User: The target is a DUF3151 domain-containing protein from Actinomycetota, possibly just one domain of it. Its sequence is: MSDEALVDALSQAVISGRRDAVAAVVADWPRHLAGWACLGDLGRDPMESYAAYRVGYHRGLDRLRQSGWRGSGYVRWQHPTNRGFLRSLAGLARIADLIGEQDEAERCELFLHQLDPGWSHTLLEEST

The starting design is a 68-residue minibinder: NEEEDDENDPELQALLAAAAGPDLPSPDEQFRMFERAVDRAGRNQRKFARALDAYVTLLKRYPARKRQ

A model of the two together, with the target as the first chain:
Amino acid sequence: MSDEALVDALSQAVISGRRDAVAAVVADWPRHLAGWACLGDLGRDPMESYAAYRVGYHRGLDRLRQSGWRGSGYVRWQHPTNRGFLRSLAGLARIADLIGEQDEAERCELFLHQLDPGWSHTLLEEST
Amino acid sequence: NEEEDDENDPELQALLAAAAGPDLPSPDEQFRMFERAVDRAGRNQRKFARALDAYVTLLKRYPARKRQ
Repeated sequence: MSDEALVDALSQAVISGRRDAVAAVVADWPRHLAGWACLGDLGRDPMESYAAYRVGYHRGLDRLRQSGWRGSGYVRWQHPTNRGFLRSLAGLARIADLIGEQDEAERCELFLHQLDPGWSHTLLEEST
Repeated sequence: NEEEDDENDPELQALLAAAAGPDLPSPDEQFRMFERAVDRAGRNQRKFARALDAYVTLLKRYPARKRQ
């Protein structure tokens, strides 16, 4: 298990700013939620971003449920293991707003605040 | 021979066929097809890229209807 290799590869790909580099890391580690979130950030269009964020969100939700989450516990940004999931959900909210799906954007935003009562989109700026 | 490997990948082929066909699977089925294709692709970055492009194609057909 090479957690340092994954973290280094993703960090290098993100620093490069190259979507293809991030996509290659995601292909090598498709269970890493933060990788999907990073790919979503670099999507070539809103639908490519949505596709990546949806994987990070859906697999993140599966992981939470497998660990005992039943829909009411907090999932806070301060814990780094939650950040890939939260970034993905925030990404879905952003895309929903961008493409005019306002009910979905609001649902995602409400869910973010349910999961982390201190949620603010400025938290995304801390990821360096 | 890499193209032959793609042609023998049933999950990738099903997703590609859905993206090219006239019938639009439900959003949940589109996602499940995409998940299966990327999981089967493993570390094959070409298959991964094709699967992602196909899923994005399907997504673009779906949101276009909402702009009406």

Where do they meet?

Expert: The binder's third and fourth helices lie against a mostly helical surface. There the target offers nonpolar contact through V26, A27, W36, L39, M47, Y50, A51 and V55, and charges through R44, D45, E48, R54 and R59. All structures and effects on binding discussed here are computed, not measured.

User: The first trial mutates the binder's R43, a loop residue that only grazes the target's A27 and D28. What does R43V do?

Expert: It is predicted to weaken binding greatly. Valine still brushes A27, but the binder's F34 loses the target's W36, and its L52 loses the target's E48. Arginine may help position the helices, or its charge may suit the nearby target D28.

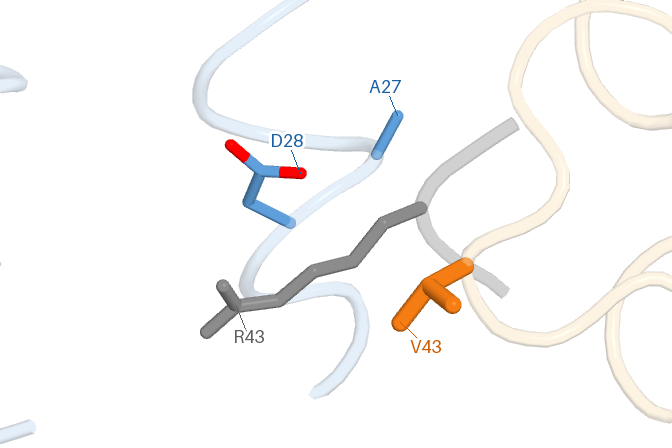
R43V beside target A27 and D28, with the old side chain in gray, the new one in orange and target residues in blue. Throughout, dashed lines are the polar contacts of just the one model drawn; the description keeps to bonds found in a majority of the models.

User: In helix 4, D53 forms a salt bridge with the target's R44 but also sits near the like-charged E48. What about D53S?

Expert: That variant is far less likely to bind, by the model. Serine makes no lasting contact, and the binder's F34 comes away from the target's W36. Losing the salt bridge seems to outweigh any relief from repulsion.

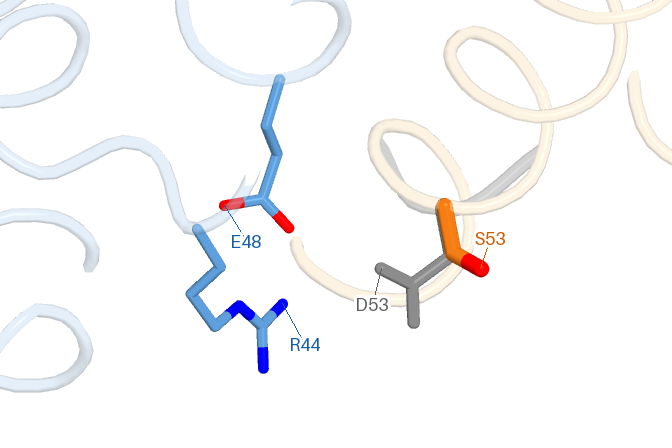
D53S with target R44 and E48.

User: Further along that helix, L59 rests against the target's M47, Y50 and A51. How does L59W fare?

Expert: Predicted binding falls sharply, and the model cannot place the binder reliably. Tryptophan's double ring may be too bulky for the space leucine fills.

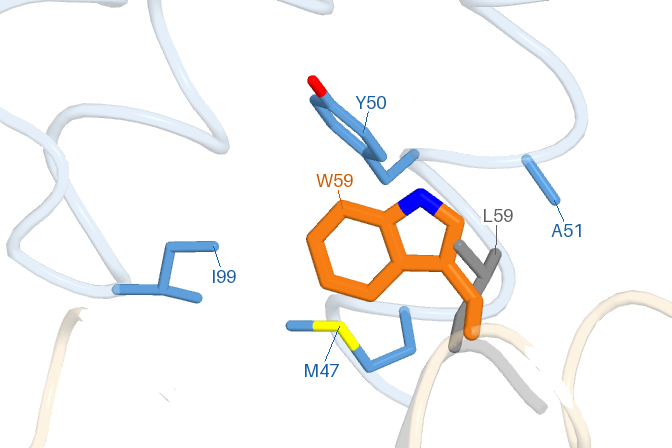
L59W with target M47, Y50, A51 and I99.

User: D39, in helix 3, has a salt bridge to the target's R59. What happens with D39N?

Expert: The mutation is predicted to weaken binding substantially. Asparagine still hydrogen-bonds to R59, while the binder's L52 loses the target's E48. Since the two side chains have nearly the same shape, the negative charge is probably what matters.

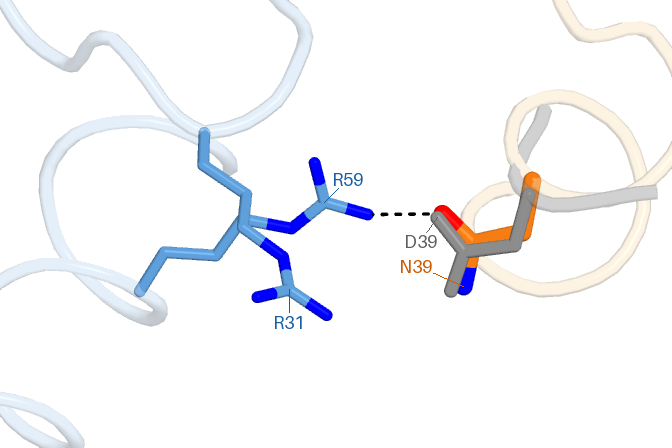
D39N with target R31 and R59.

User: Q30, also in helix 3, has no consistent contact with the target. And Q30F?

Expert: By the model, it is less likely to bind. Phenylalanine finds no partner either. The binder's V38 and F48 gain the target's P30 and A23 respectively, while its L52 loses the target's E48. These indirect shifts do not clearly explain the decline.

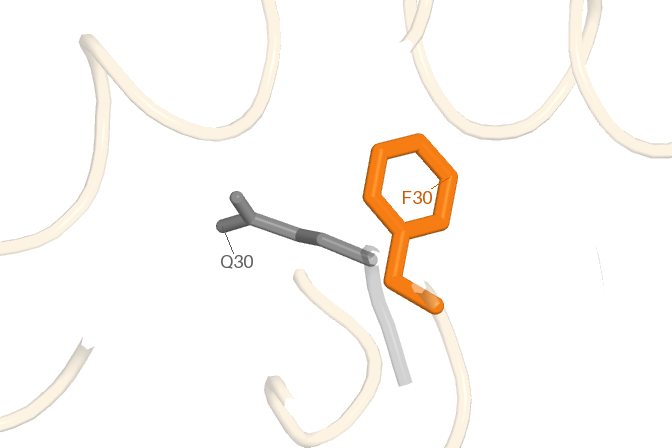
Q30F, with no target residue near enough to be drawn.

User: Back to L59 and its target partners M47, Y50 and A51. What does L59I give?

Expert: A large predicted loss of binding. Isoleucine keeps M47 and Y50 but misses A51, and the binder's L52 parts from the target's E48. Isoleucine is the same size as leucine but branches closer to the backbone, which suggests that shape counts here as well as hydrophobicity.

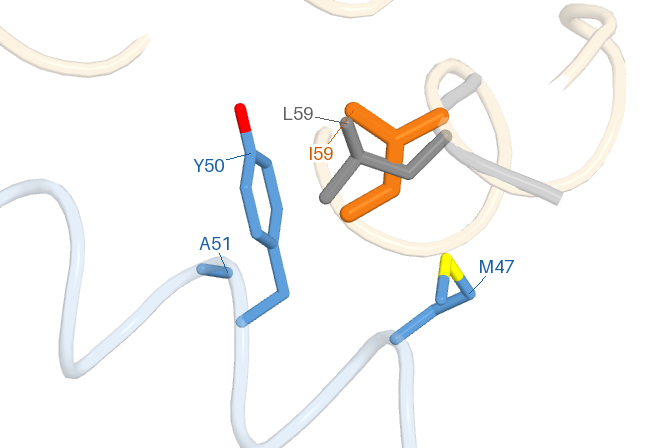
L59I with target M47, Y50 and A51.

User: F48, in helix 4, nestles among the target's V26, A27, W36 and L39. How does F48V do?

Expert: It is much less likely to bind, by the model, which finds no dependable arrangement for the complex. Valine is probably too short to span the patch that the ring covers, leaving a hydrophobic anchor unfilled.

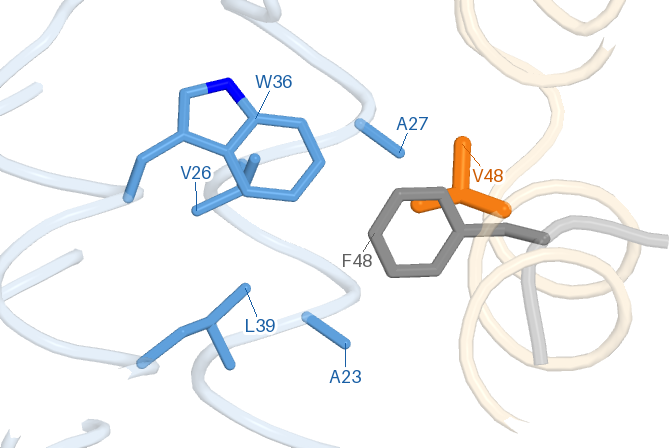
F48V with target A23, V26, A27, W36 and L39.

User: What about L59F, again replacing the leucine that meets the target's M47, Y50 and A51?

Expert: This is predicted to weaken binding markedly. The ring touches M47 and Y50 but not A51. The binder's E35 also loses its salt bridge to the target's R59, and its L52 and V56 lose the target's E48 and M47 respectively. A rigid ring may shift the helix out of its close fit.

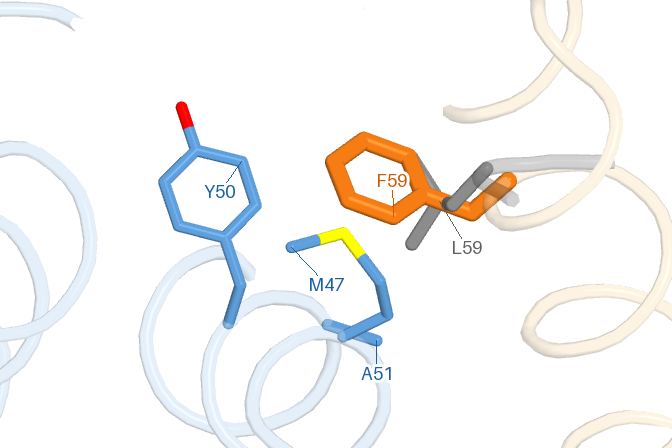
L59F with target M47, Y50 and A51.

User: V56, in helix 4, lies against the target's M47 and E48. What comes of V56Q?

Expert: Binding is predicted to be far weaker, and the binder's placement becomes uncertain. Glutamine is longer and polar, so it likely suits this close contact poorly compared with a compact nonpolar group.

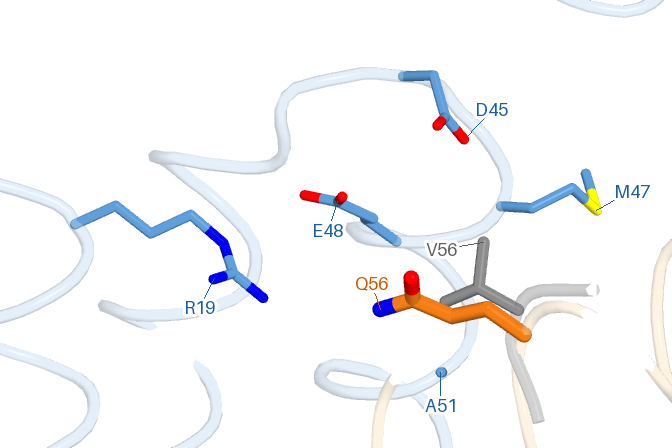
V56Q with target R19, D45, M47, E48 and A51.

User: D53Y replaces the aspartate that pairs with the target's R44 near E48. What is the result?

Expert: The model makes this variant far less likely to bind and settles on no clear binding position. Serine and tyrosine differ greatly in size but both remove the charge, so the missing attraction to R44 is a plausible shared cause.

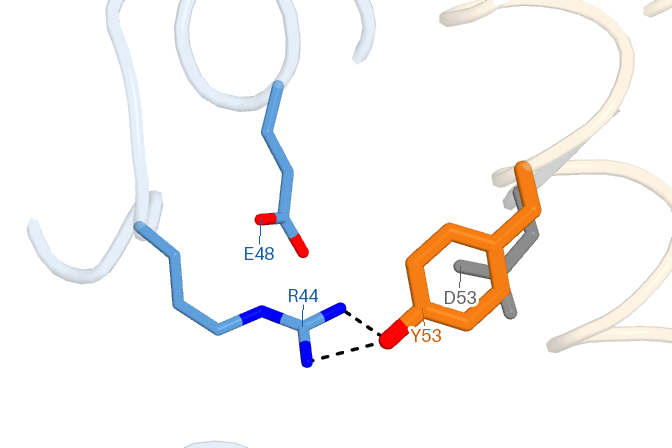
D53Y with target R44 and E48.

User: And L59D, in that spot against the target's M47, Y50 and A51?

Expert: It is predicted to weaken binding severely, with no reliable complex emerging. Burying a charge against nonpolar groups is usually costly. Together, the substitutions at this position suggest that it needs both leucine's hydrophobicity and its shape.

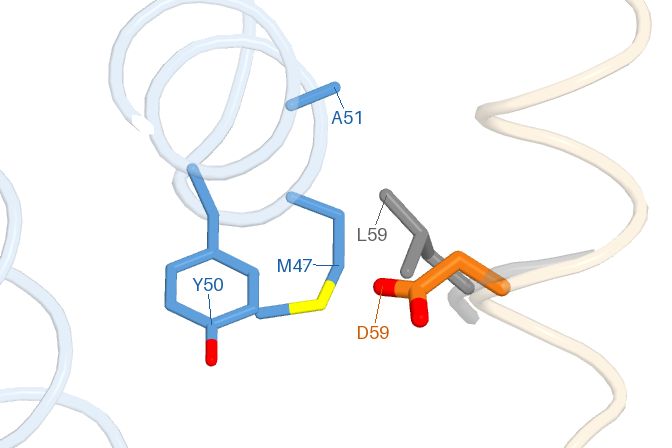
L59D with target M47, Y50 and A51.

User: Q45, early in helix 4, lies over the target's A24 and A27. What does Q45R do?

Expert: It is predicted to strengthen binding, and this variant replaces the starting design as the current lead. Arginine keeps both alanine contacts and adds a salt bridge to the target's D28. Its long stem probably does glutamine's packing job while its charged tip reaches a new partner.

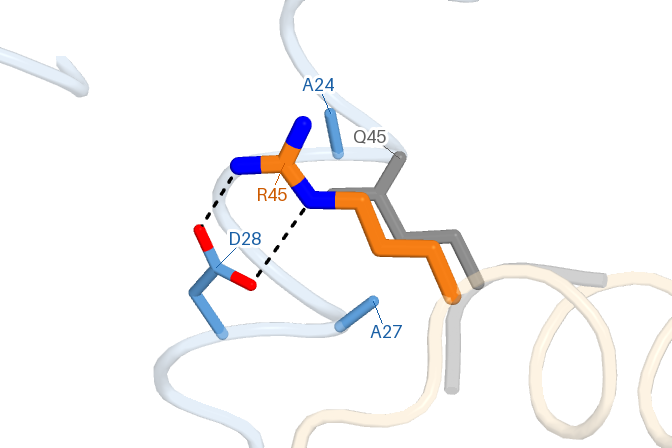
Q45R with target A24, A27 and D28.

User: On that lead, F34 in helix 3 contacts the target's W36 and V55. How does F34L compare?

Expert: It is far less likely to bind, by the model. Leucine only skims V55 and misses W36. The binder's V38 also loses W36, its R45 loses the target's A27, and its E35 gives up the target's R59 and ends up near the like-charged D62. The larger aromatic side chain appears to keep this region seated.

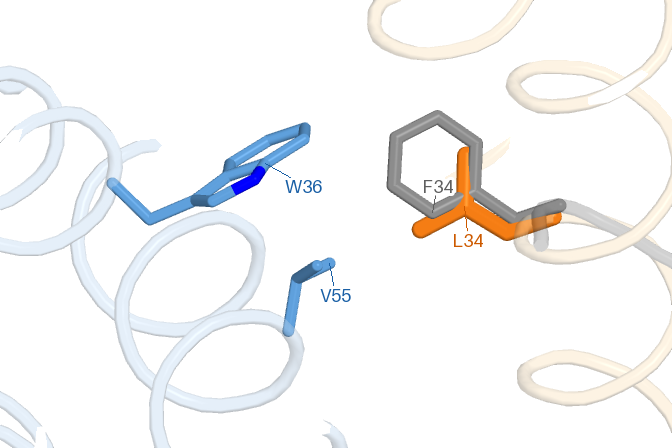
F34L with target W36 and V55.

User: Next is F34S+R45F+L52K. In the current lead, F34 meets the target's W36 and V55, R45 meets its A24, A27 and D28, and L52 meets its E48. What happens?

Expert: The combination is predicted to weaken binding greatly, and the model cannot say with confidence where the binder sits. It removes an aromatic contact and a salt bridge, and puts a charge in place of a leucine. Any of these could contribute, and the trial cannot separate them.

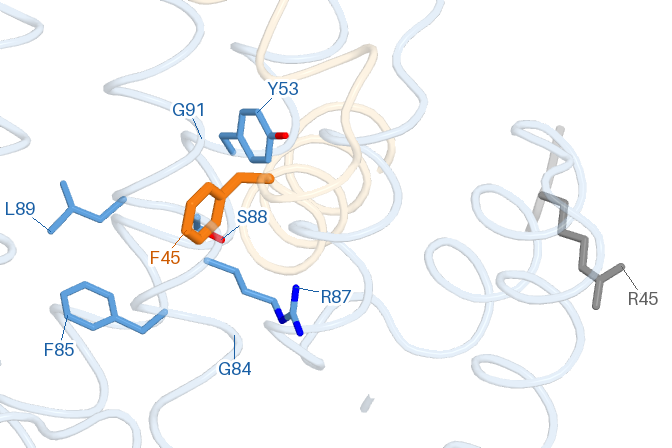
R45F, with the variant superposed on the earlier design's pose, shown with target residues including Y53, F85, R87 and L89.

User: Y55, in helix 4, touches the target's A51. What about Y55F?

Expert: Predicted binding weakens. The ring still meets A51, but the binder's D28 loses its salt bridge to the target's R54. Tyrosine's hydroxyl may support the local arrangement, though the contacts do not show how.

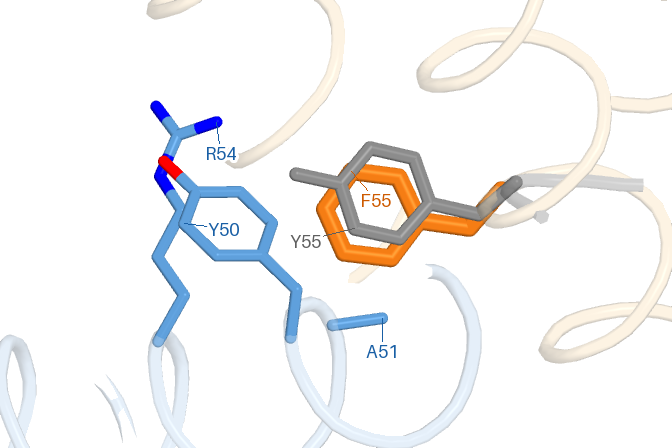
Y55F with target Y50, A51 and R54.

User: P63, late in helix 4, does not regularly touch the target. How does P63F fare?

Expert: It is more likely to bind, by the model, and becomes the current lead, keeping Q45R. Phenylalanine reaches the target's M47, Y50, I99 and E101. The binder's R67 gains a hydrogen bond to the backbone of I99 and its F48 picks up the target's A23, although its L59 loses M47. The ring probably covers previously unused surface, and removing proline may also steady the helix.

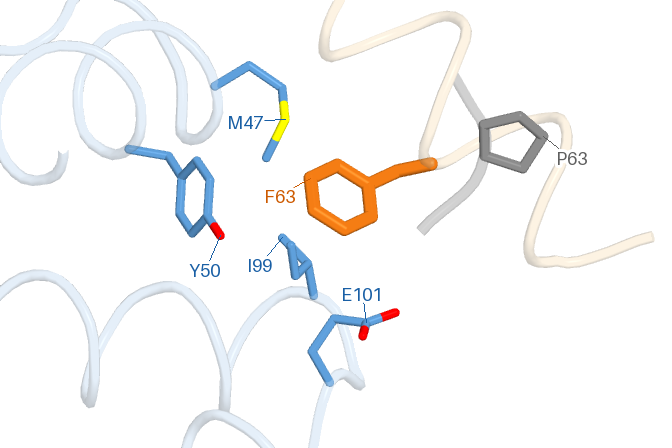
P63F with target M47, Y50, I99 and E101.

User: Now N8R+P27I+F31D. N8, in helix 1, makes no regular target contact. In helix 3, P27 just brushes the target's R54, and F31 lies against its R54, V55 and H58. What is the outcome?

Expert: Together they are predicted to strengthen binding, and all three carry forward into the current lead. The binder's R8 stays clear of the target, I27 leans on R54, and D31 forms a salt bridge with R54 while still touching H58. Its L59 gains the target's M47 and R54 but loses Y50. The salt bridges from binder D28 to target R54 and from binder E35 to target R59 disappear. Giving R54 both a nonpolar neighbor and a new acidic partner may explain the gain, but no single mutation can be credited.

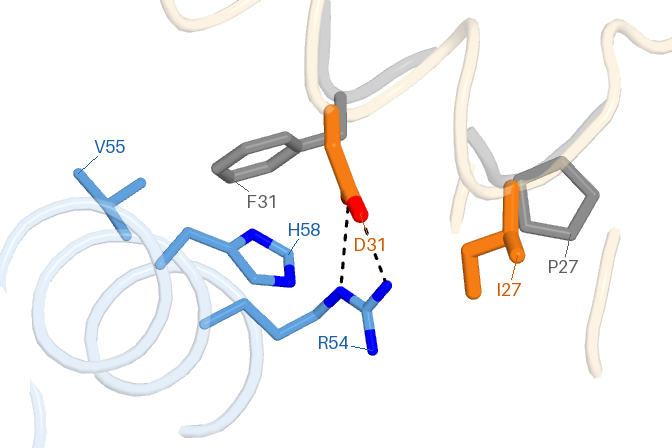
F31D and P27I with target R54, V55 and H58.

User: Which design comes out best overall?

Expert: The one carrying N8R+P27I+F31D+Q45R+P63F. By the model, it is far more likely to bind than the starting design, and its interface is predicted with confidence. Its sequence is: NEEEDDERDPELQALLAAAAGPDLPSIDEQDRMFERAVDRAGRNRRKFARALDAYVTLLKRYFARKRQ

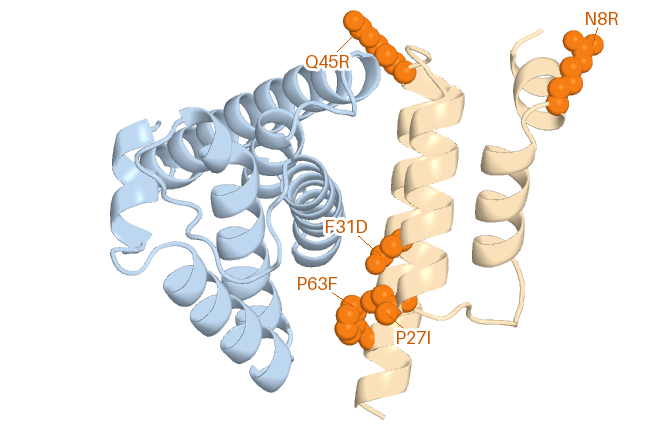
The whole final complex, with the target in pale blue, the binder in pale orange and side chains that differ from the start as orange spheres.

User: So what does this target want from a binder?

Expert: The predictions favor a closely fitted hydrophobic core. On the binder, that means large aromatic side chains at F34 and F48, on either side of the target's W36, a compact V56 against the target's M47 and E48, and leucine at 59 over the target's M47 and A51. Tyrosine is preferred to phenylalanine at 55, and F63 extends the interface toward the target's Y50 and I99.

Around that core, they favor complementary charges: binder D39 for target R59, and binder R45 and R43 near target D28. Binder I27 and D31 suit the target's R54, though they are supported only as part of a combination. Aspartate is also preferred to serine or tyrosine at 53, even though its salt bridge to the target's R44 is absent from the final model.

The predictions argue against shrinking the aromatic anchors, reshaping L59, putting polar groups at 56 or 59, and neutralizing R43, D39 or D53. Even conservative swaps can carry a large predicted cost, and an added aromatic ring looks useful only where it reaches target surface with room for it.